# Swapping side chains on a minibinder for a Mycolicibacterium SMP-30/Gluconolactonase/LRE-like protein

The starting design was a helical minibinder of 86 residues, modelled against an SMP-30/Gluconolactonase/LRE-like region domain-containing protein from Mycolicibacterium. All structures and binding outcomes described here came from computational prediction, not from measurement.

Target sequence: MRWWARSASSTPRGPSASGLAVPNGLGFLPDRSTLIVSETNGSRLLAFSTEPDGSLGSPAVFADLGAGRHPDGLCIDAEGGVWVGCYDSGEFLRVIAGGTVTHRITVDHGWAVAPALGGADGRTLYLIVDDTTHEGLMRGESAGRVLQARVDVPAAPP

Starting binder: SQTILDLIRAQEDALDEAAEAAREHGPGAYLFILSPSQRVGFEAFVEERGLLGDDPTPEEVAEALQRFRRRVRRTREERFPEVRAQ

Computed backbone of the complex, before any changes:
């Protein structure tokens, strides 16, 4: 069984493709003291206060995304908006404090695994999509795409 | 108490678990352990580096997963200076 060697997908592009799909969502809000974390199986985004030594306070709920949404990768914009991939619902959401979804981008197939902000002005939203199916994996097939959208709020400063 | 490094280590532990599963249960076992973003990242890394051929052994997949784990740690150290101070 050859479950990856026959990928017909476009390789992710933009910033380093393997760097874009680096693991489950973690990101600091612009205040640099609040860490946002995807609670994938809980369908929530959590907020932790942080100390300079890296210790975390008790989590608060940044957003309850609701049943049927499983957040994975995320990135933070300059206004504290959180772009998050909800992989199995095929949604990329921009969520602000209080849980309001301000923007929603859906894909017609595949899993919405991670967004990333970049480009020269920080306003290109890269959308990493996994098209691999369970049946395809059993045949040694995998697939992926990187889509792009332009957005109004740029990436948070480093 | 919990730290940023603890969260990062928990994510990296999934990659170690996937490597062990590849050795124990076969080269495809990582598909059932890794999160979607980890799987996509791993497969992109493998393709970028040309690490695996058409019919890899369990050990070849396990080694590729361990190399990906090291890339993930390096990337995290760039994003979270607290990790680098360890």
């Amino acid at each position: 069984m050859r479950w990856w060697a026959r990928s017909a997908s476009s390789t992710p592009r933009g910033p380093s493709a393997s760097g874009l799909a680096v693991p489950n969502g973690l990101g600091f809000l612009p205040d640099r003291s609040t860490l946002i974390v995807s609670e994938t199986n809980g369908s929530r985004l959590l907020a932790f206060s942080t100390e300079p030594d890296g210790s975390l306070g008790s989590p608060a709920v940044f957003a309850d995304l609701g049943a049927g949404r499983h957040p994975d990768g995320l990135c933070i914009d300059a206004e504290g908006g959180v772009w998050v991939g909800c992989y199995d619902s095929g949604e990329f959401l921009r969520v602000i404090a209080g849980g309001t979804v301000t923007h929603r981008i859906t894909v017609d197939h595949g899993w919405a695994v991670a967004p990333a902000l970049g480009g020269a002005d920080g306003r290109t939203l890269y959308l990493i999509v996994d098209d691999t199916t369970h049946e395809g994996l059993m045949r040694g097939e995998s697939a992926g795409r990187v889509l792009q959208a332009r957005v109004d709020v740029p990436a948070a400063p480093p | 108490s919990q730290t940023i490094l603890d969260l990062i280590r928990a994510q990296e532990d999934a990659l170690d678990e996937a490597a062990e599963a590849a050795r124990e249960h076969g080269p495809g076992a990582y598909l059932f352990i890794l999160s979607p973003s980890q799987r996509v990242g791993f497969e992109a890394f493998v393709e970028e580096r040309g690490l695996l051929g058409d019919d890899p052994t369990p050990e070849e997949v396990a080694e590729a997963l361990q190399r990906f784990r090291r890339r993930v740690r390096r990337t995290r150290e760039e994003r979270f200076p607290e990790v680098r101070a360890q």

The binder's third helix lay across the target, with Pro36 against target Tyr87, Trp111 and Val113, Ser37 hydrogen-bonded to target Asn24 and Asp72, and Arg39 in a salt bridge with target Asp130. The binder's N-terminus formed backbone hydrogen bonds with target Gly54 and Leu56, while its fourth helix ran past target Val22 and Pro23.

Each variant was built on the baseline, the best design up to that point, and compared with it.

## 1. Variant p.Glu47Arg

The swap p.Glu47Arg was predicted to be binding-neutral. In the binder's third helix, Glu47 had only grazed target Ser7, and arginine merely brushed target Trp4, Ser7 and Ser9. Neither side chain had a firm partner, which probably explains why reversing the charge mattered so little. The baseline was unchanged.

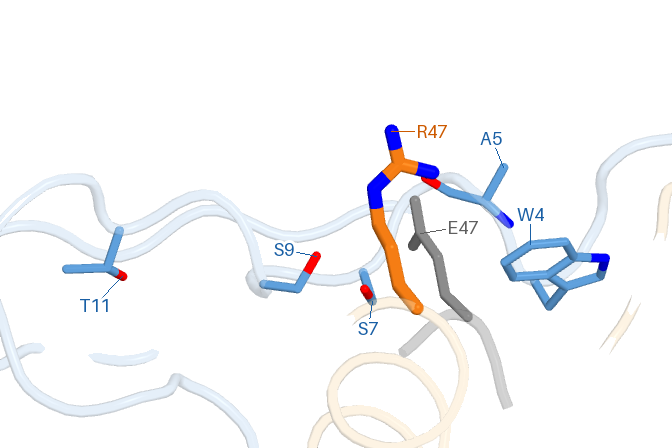
The p.Glu47Arg swap near target Trp4, Ser7 and Ser9, with the old side chain in gray, the new one in orange and target residues in blue. These views use one predicted model apiece and draw its polar contacts as dashes; the text goes by what most predictions agree on, which may be fewer bonds.

## 2. Variant p.Pro36Ser + p.Leu52Phe

The p.Pro36Ser + p.Leu52Phe variant lost predicted affinity. Binder Pro36 had rested against target Tyr87, Trp111 and Val113, and Leu52, in a loop, against target Trp4. The new binder could not be placed reliably. Small, polar serine may be a poor substitute for a proline ring among aromatics, but either swap could have been responsible, and both were dropped.

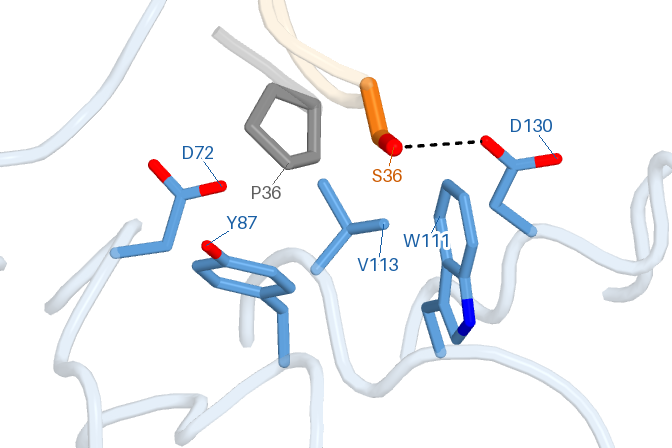
The p.Pro36Ser swap with target Tyr87, Trp111 and Val113.

## 3. Variant p.Leu31Gln + p.Asp54Met

The binder with p.Leu31Gln + p.Asp54Met was predicted to outbind the baseline. In its second helix, Gln31 touched target Leu137 just as leucine had. Its loop residue Asp54 had lain against target Arg2, whereas methionine only skimmed target Met1 and Arg2. These contacts did not explain the gain or show which swap supplied it. Both entered the baseline.

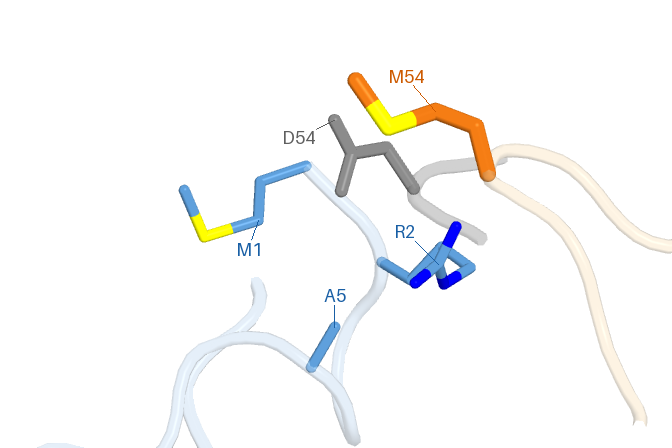
The p.Asp54Met swap beside target Met1 and Arg2.

## 4. Variant p.Leu7Thr + p.Ala44Ile

The pair p.Leu7Thr + p.Ala44Ile was a large loss for predicted binding. Leu7, in the binder's first helix, had met target Leu26 and Leu56, and Ala44, in its third, had sat against target Ala17 and Ser18. No dependable arrangement emerged for the variant. Threonine offers less hydrophobic surface than leucine, and both new residues branch at the beta carbon, which helices tend to accommodate less well. Neither was kept.

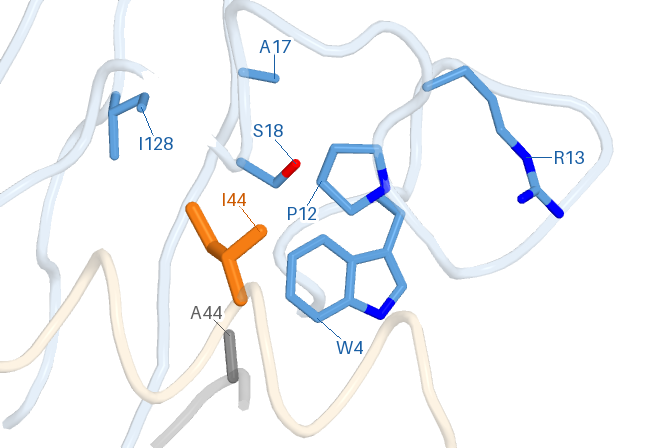
The p.Ala44Ile swap near target Ala17, Ser18 and Ile128.

## 5. Variant p.Glu43Gln + p.Ala44Leu

The p.Glu43Gln + p.Ala44Leu variant gained predicted affinity. Binder Gln43 kept the contact with target Trp4 while shedding a charge. Leu44 traded alanine's close fit against target Ala17 and Ser18 for light contacts with target Ser7, Ala17, Ala21 and Ile128. Nearby, binder Arg39 gained a hydrogen bond to target Ser142 and a contact with target Leu137, which binder Gln31 left.

Leucine suits a helix and may have reached more nonpolar surface, although its contribution was not isolated. Both swaps were carried forward.

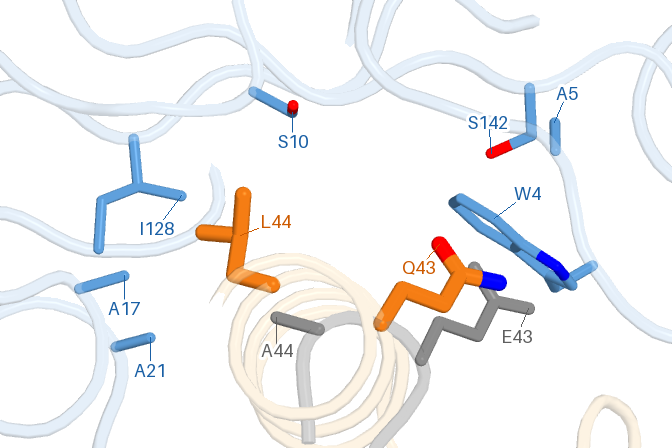
The p.Glu43Gln and p.Ala44Leu swaps with target Trp4, Ala17, Ala21 and Ile128.

## 6. Variant p.Phe68Thr

The binder with p.Phe68Thr fell far below the baseline in predicted binding. Phe68, in its fourth helix, had leaned on target Pro23, but threonine scarcely reached target Val22. Binder Gln38 also lost target Pro23, and binder Ile4 lost target Phe28. The large aromatic ring probably covered this nonpolar loop and may have supported the binder's own fold. Phenylalanine stayed.

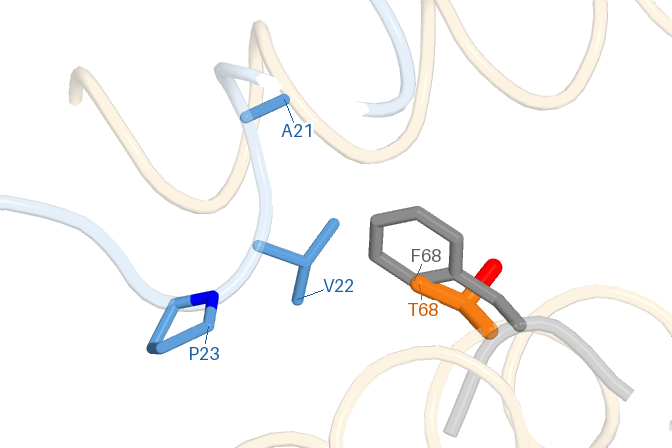
The p.Phe68Thr swap beside target Ala21, Val22 and Pro23.

## 7. Variant p.Gln38Met + p.Gln43Ile

The pair p.Gln38Met + p.Gln43Ile was a predicted loss for binding. Binder Gln38 had lain against target Pro23, while methionine made only glancing contact with target Pro23 and Asn24. Binder Ile43 still met target Trp4, but binder Glu48 lost its hydrogen bond to target Ser16. Making the third helix more hydrophobic brought no closer fit at either position, and the pair was discarded.

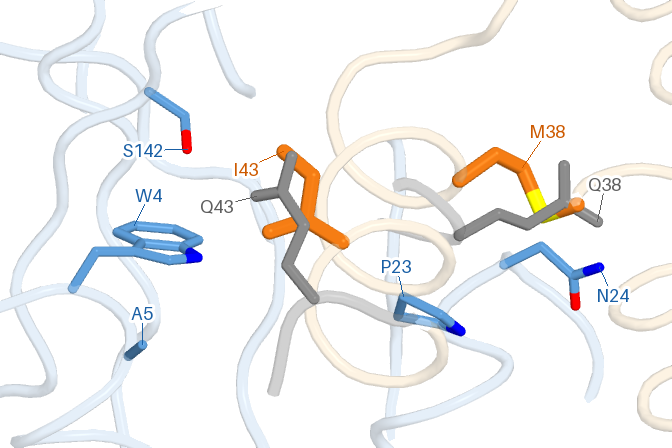
The p.Gln38Met and p.Gln43Ile swaps with target Trp4, Pro23 and Asn24.

## 8. Variant p.Glu48Tyr + p.Arg71Leu

The p.Glu48Tyr + p.Arg71Leu variant lost a great deal of predicted affinity. Binder Glu48 had hydrogen-bonded to target Ser16 and touched Ser18, and binder Arg71 had hydrogen-bonded to that same Ser18. Tyrosine hardly reached target Ala17, while leucine settled against target Val22. The new nonpolar contact apparently could not make up for leaving both serines without these partners. The baseline stood.

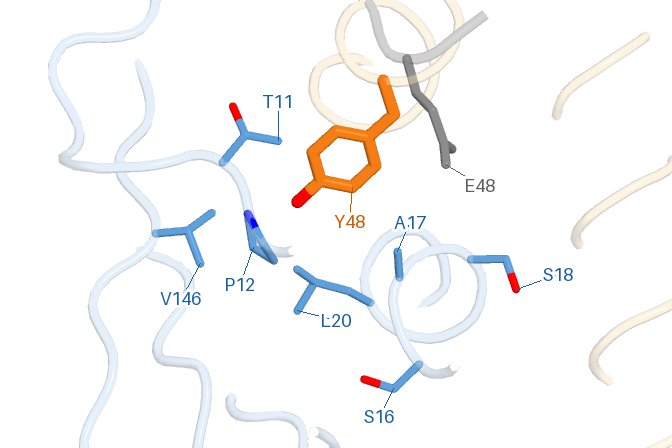
The p.Glu48Tyr swap near target Ser16, Ala17 and Ser18.

## 9. Variant p.Ala29Phe

The binder with p.Ala29Phe was predicted to underperform the baseline. Neither residue at this position in the second helix had a lasting contact with the target. Elsewhere, binder Ser37 lost target Val113 and binder Glu48 lost its bond to target Ser16. The bulky ring may have disturbed the binder's helices, but direct contacts offered no explanation. Alanine was retained.

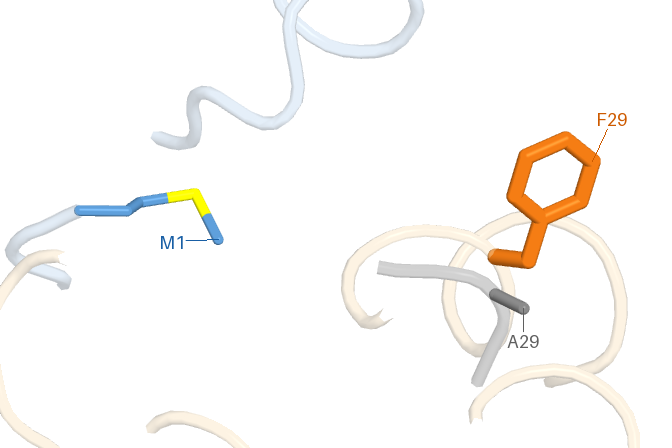
The p.Ala29Phe swap with target Met1.

## 10. Variant p.Gln43Ser + p.Met54Asp

The pair p.Gln43Ser + p.Met54Asp counted as a loss for modelled binding. Binder Ser43 gave up glutamine's contact with target Trp4 and just brushed target Ser142. In the baseline, the backbone of binder Met54 had hydrogen-bonded to target Trp3, whereas the restored aspartate held no consistent contact. Both changes seemed to loosen the hold on the target's N-terminal segment, and both were dropped.

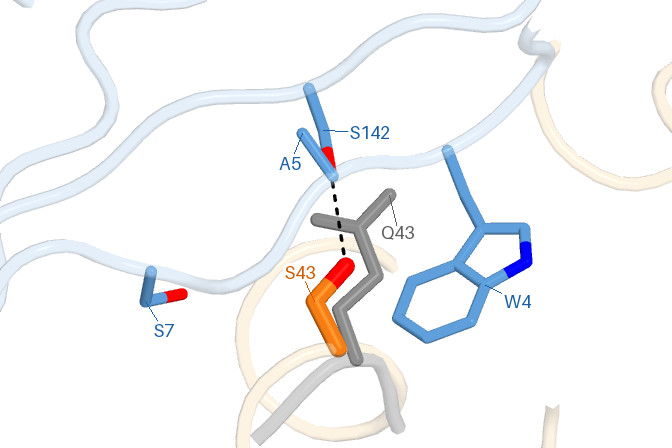
The p.Gln43Ser swap near target Trp4 and Ser142.

## 11. Variant p.Gln2Trp + p.Arg49Asn

The p.Gln2Trp + p.Arg49Asn variant declined in predicted affinity. Binder Trp2 preserved the backbone hydrogen bond with target Leu56, and position 49, in the third helix, stayed clear of the target. The bond from binder Arg39 to target Ser142 disappeared, but it had also vanished in variants 6 to 10, so it said little about these swaps. The loss remained unexplained, and the baseline was kept.

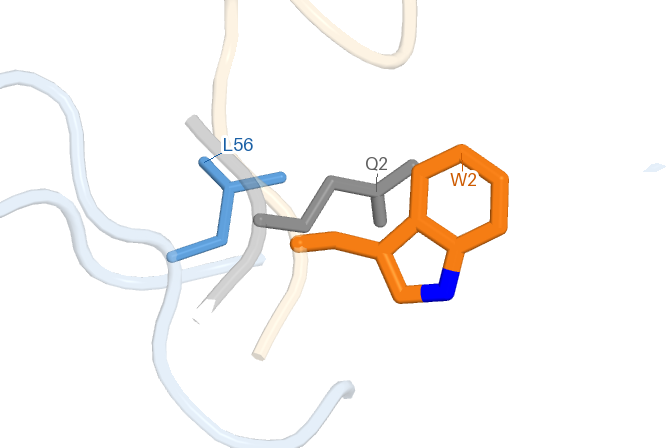
The p.Gln2Trp swap beside target Leu56.

## 12. Variant p.Met54Phe + p.Phe68Asn

The binder with p.Met54Phe + p.Phe68Asn trailed the baseline in predicted binding. Its Phe54 touched target Arg2 but lacked the backbone bond to target Trp3. Its Asn68 lost target Pro23 without finding another partner. Together with variant 6, this suggested that a small polar residue cannot replace the ring at position 68, although Phe54 may have shared the cost. Neither swap was adopted.

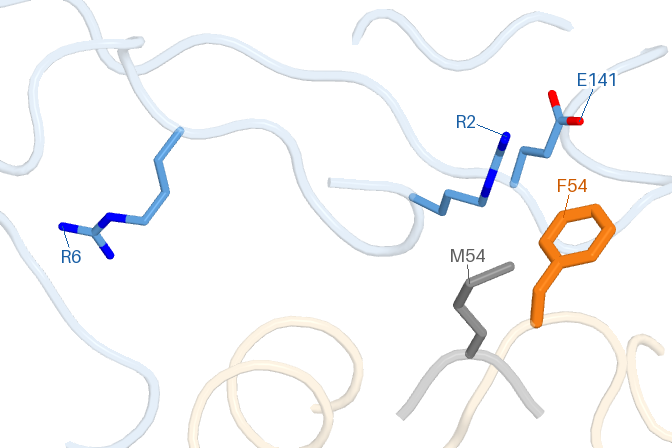
The p.Met54Phe swap near target Arg2, Arg6 and Glu141.

## 13. Variant p.Ser37Ile

The swap p.Ser37Ile was a severe loss for predicted binding. Binder Ser37 had hydrogen-bonded to target Asp72 through both side chain and backbone while touching target Val113. With isoleucine, the position of the binder became uncertain. A branched hydrocarbon cannot replace a hydroxyl as the partner of a carboxylate, and it probably crowded the site too. Serine remained.

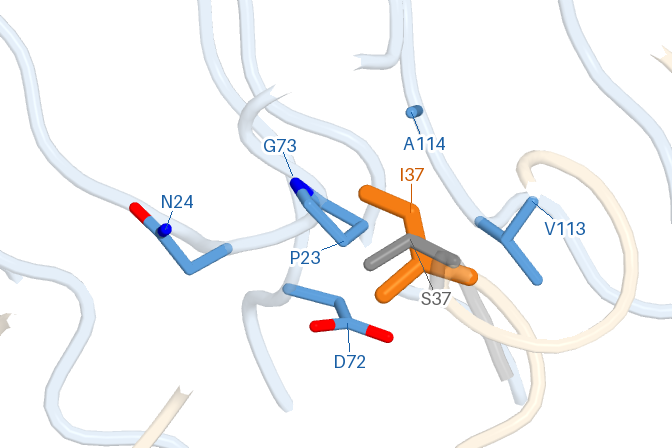
The p.Ser37Ile swap with target Asn24, Asp72 and Val113.

## 14. Variant p.Pro36His + p.Glu47Lys

The p.Pro36His + p.Glu47Lys variant dropped sharply in predicted affinity. Binder His36 still met target Tyr87, Trp111 and Val113. Binder Lys47 added target Trp3 to glutamate's contact with Trp4, while binder Gln43 lost Trp4. Since a positive charge at position 47 had been tolerated on an earlier baseline, histidine was the likelier cause, perhaps touching the same residues with a poorer fit. Both swaps were rejected.

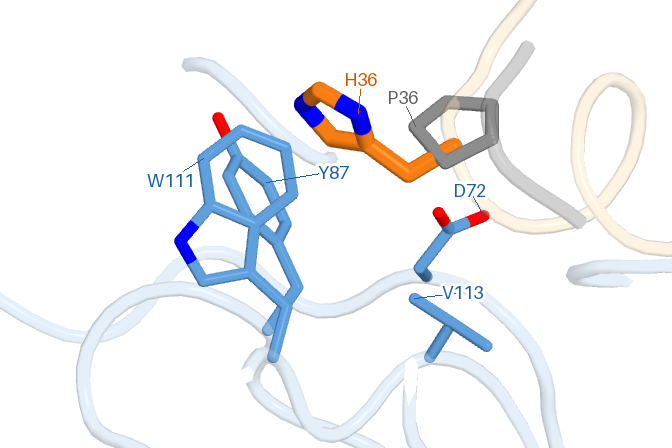
The p.Pro36His swap among target Tyr87, Trp111 and Val113.

## 15. Variant p.Arg76Ser

The binder with p.Arg76Ser was predicted to outbind the baseline by a wide margin. In its fourth helix, Arg76 had hydrogen-bonded to target Asn24 and the backbone of Pro23, while serine only grazed Pro23. Binder Gln38 and Phe68 also lost that proline. However, binder Gln11 now lay against target Pro23 and Asn24 and regained its hydrogen bond to the Asn24 backbone.

Removing the long arginine plausibly made room for the first helix to engage this loop. A residue can form hydrogen bonds and still obstruct a better arrangement. Ser76 joined the baseline.

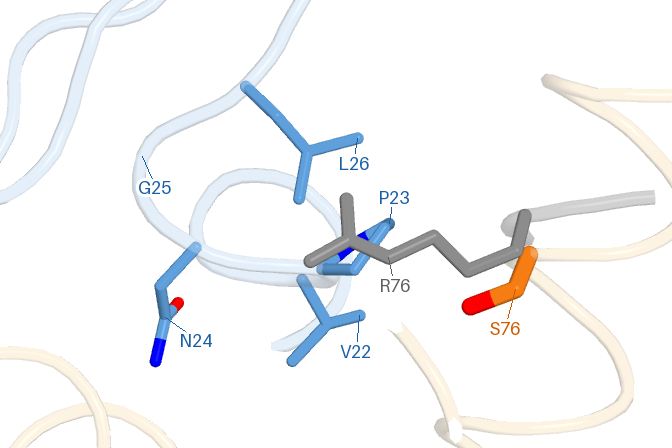
The p.Arg76Ser swap beside target Val22, Pro23 and Asn24.

## 16. Variant p.Pro36Leu

The swap p.Pro36Leu was a major loss for predicted binding. The binder adopted a different pose, in which Leu36 had no stable contact to replace proline's with target Tyr87, Trp111 and Val113. This lone swap suggested that hydrophobicity was not enough, and that the site favored proline's compact shape or rigid backbone. Proline was retained.

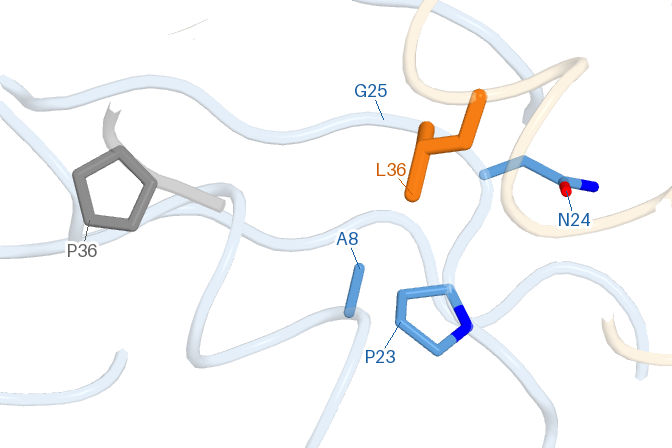
The p.Pro36Leu swap with target Pro23, Asn24 and Gly25, showing the old binder laid onto the new pose.

## 17. Variant p.Gln11His + p.Val61Asn

The p.Gln11His + p.Val61Asn variant had lower predicted affinity. Binder His11 still touched target Pro23 and Asn24 but lacked glutamine's hydrogen bond to the Asn24 backbone. Position 61, in the binder's fourth helix, had no persistent target contact before or after. The missing bond may have mattered, as may the effect of a polar Asn61 on the binder's fold. The baseline held.

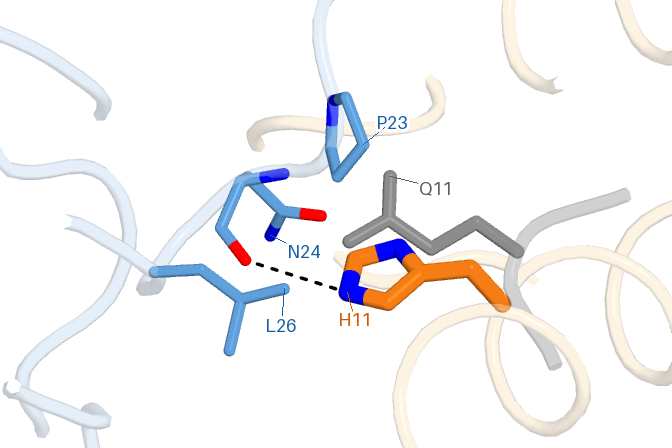
The p.Gln11His swap near target Pro23, Asn24 and Leu26.

## 18. Variant p.Gln2Lys + p.Pro36Phe

The binder with p.Gln2Lys + p.Pro36Phe greatly underperformed the baseline in the predictions. Its Gln2 had touched and backbone-bonded to target Leu56, and its Pro36 had occupied the aromatic site, but the variant found no trustworthy placement. Given variant 16, losing proline was the likelier cause, though lysine was not tested alone. Neither swap was kept.

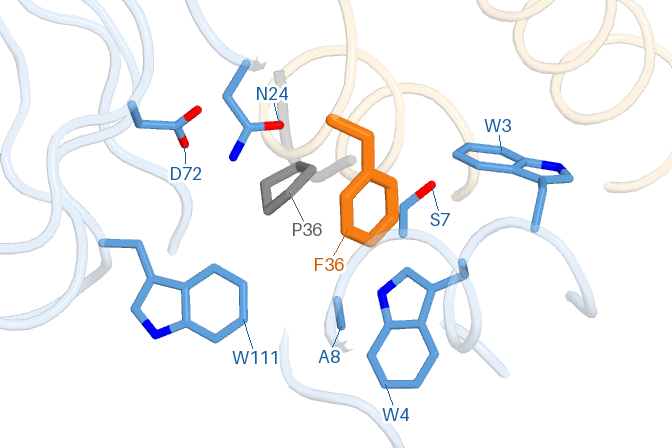
The p.Pro36Phe swap with target Trp3, Trp4, Asp72 and Trp111.

## The resulting design

The best design was variant 15, which carried p.Leu31Gln + p.Glu43Gln + p.Ala44Leu + p.Asp54Met + p.Arg76Ser. Its predicted binding was far better than that of the starting design, and its interface was modelled with confidence.

Final binder: SQTILDLIRAQEDALDEAAEAAREHGPGAYQFILSPSQRVGFQLFVEERGLLGMDPTPEEVAEALQRFRRRVRRTSEERFPEVRAQ

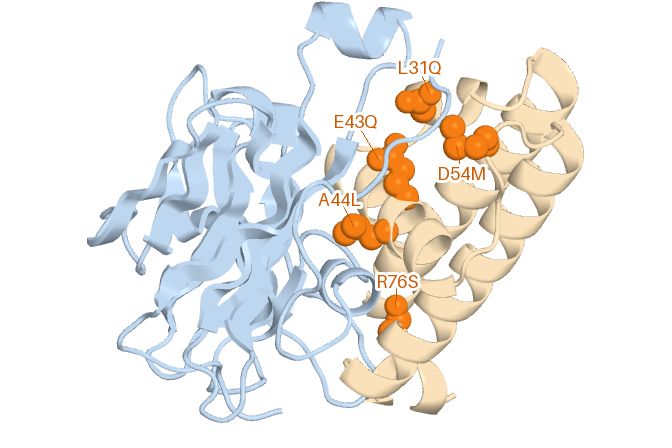
The whole final complex, with the target in pale blue, the binder in pale orange and the side chains that differ from the start as orange spheres.

## What this target wants from a binder

The predictions favored a third helix anchored by proline at binder position 36, against target Tyr87, Trp111 and Val113, and serine at 37, hydrogen-bonded to target Asp72 and Asn24. Further along, the best design used Arg39 to pair with target Asp130, Val40 and Leu44 for close packing, and Glu48 to hydrogen-bond with target Ser16 and Ser18. Gln43 and Leu44 were favored as a pair, as were Gln31 and Met54.

Around target Val22 to Asn24, the predictions favored a large aromatic residue at binder position 68, a small one at 76 and, less certainly, glutamine at 11. Hydrophobic binder residues Ile4, Leu7 and Phe80 together covered target Leu26, Phe28 and Leu56, although none was tested alone.

The changes to avoid, by these predictions, were replacing Pro36, putting a bulky nonpolar residue at 37, making 68 small and polar, and removing the partners of the target's serines. Added bulk away from the interface, as at binder position 29, was also disfavored.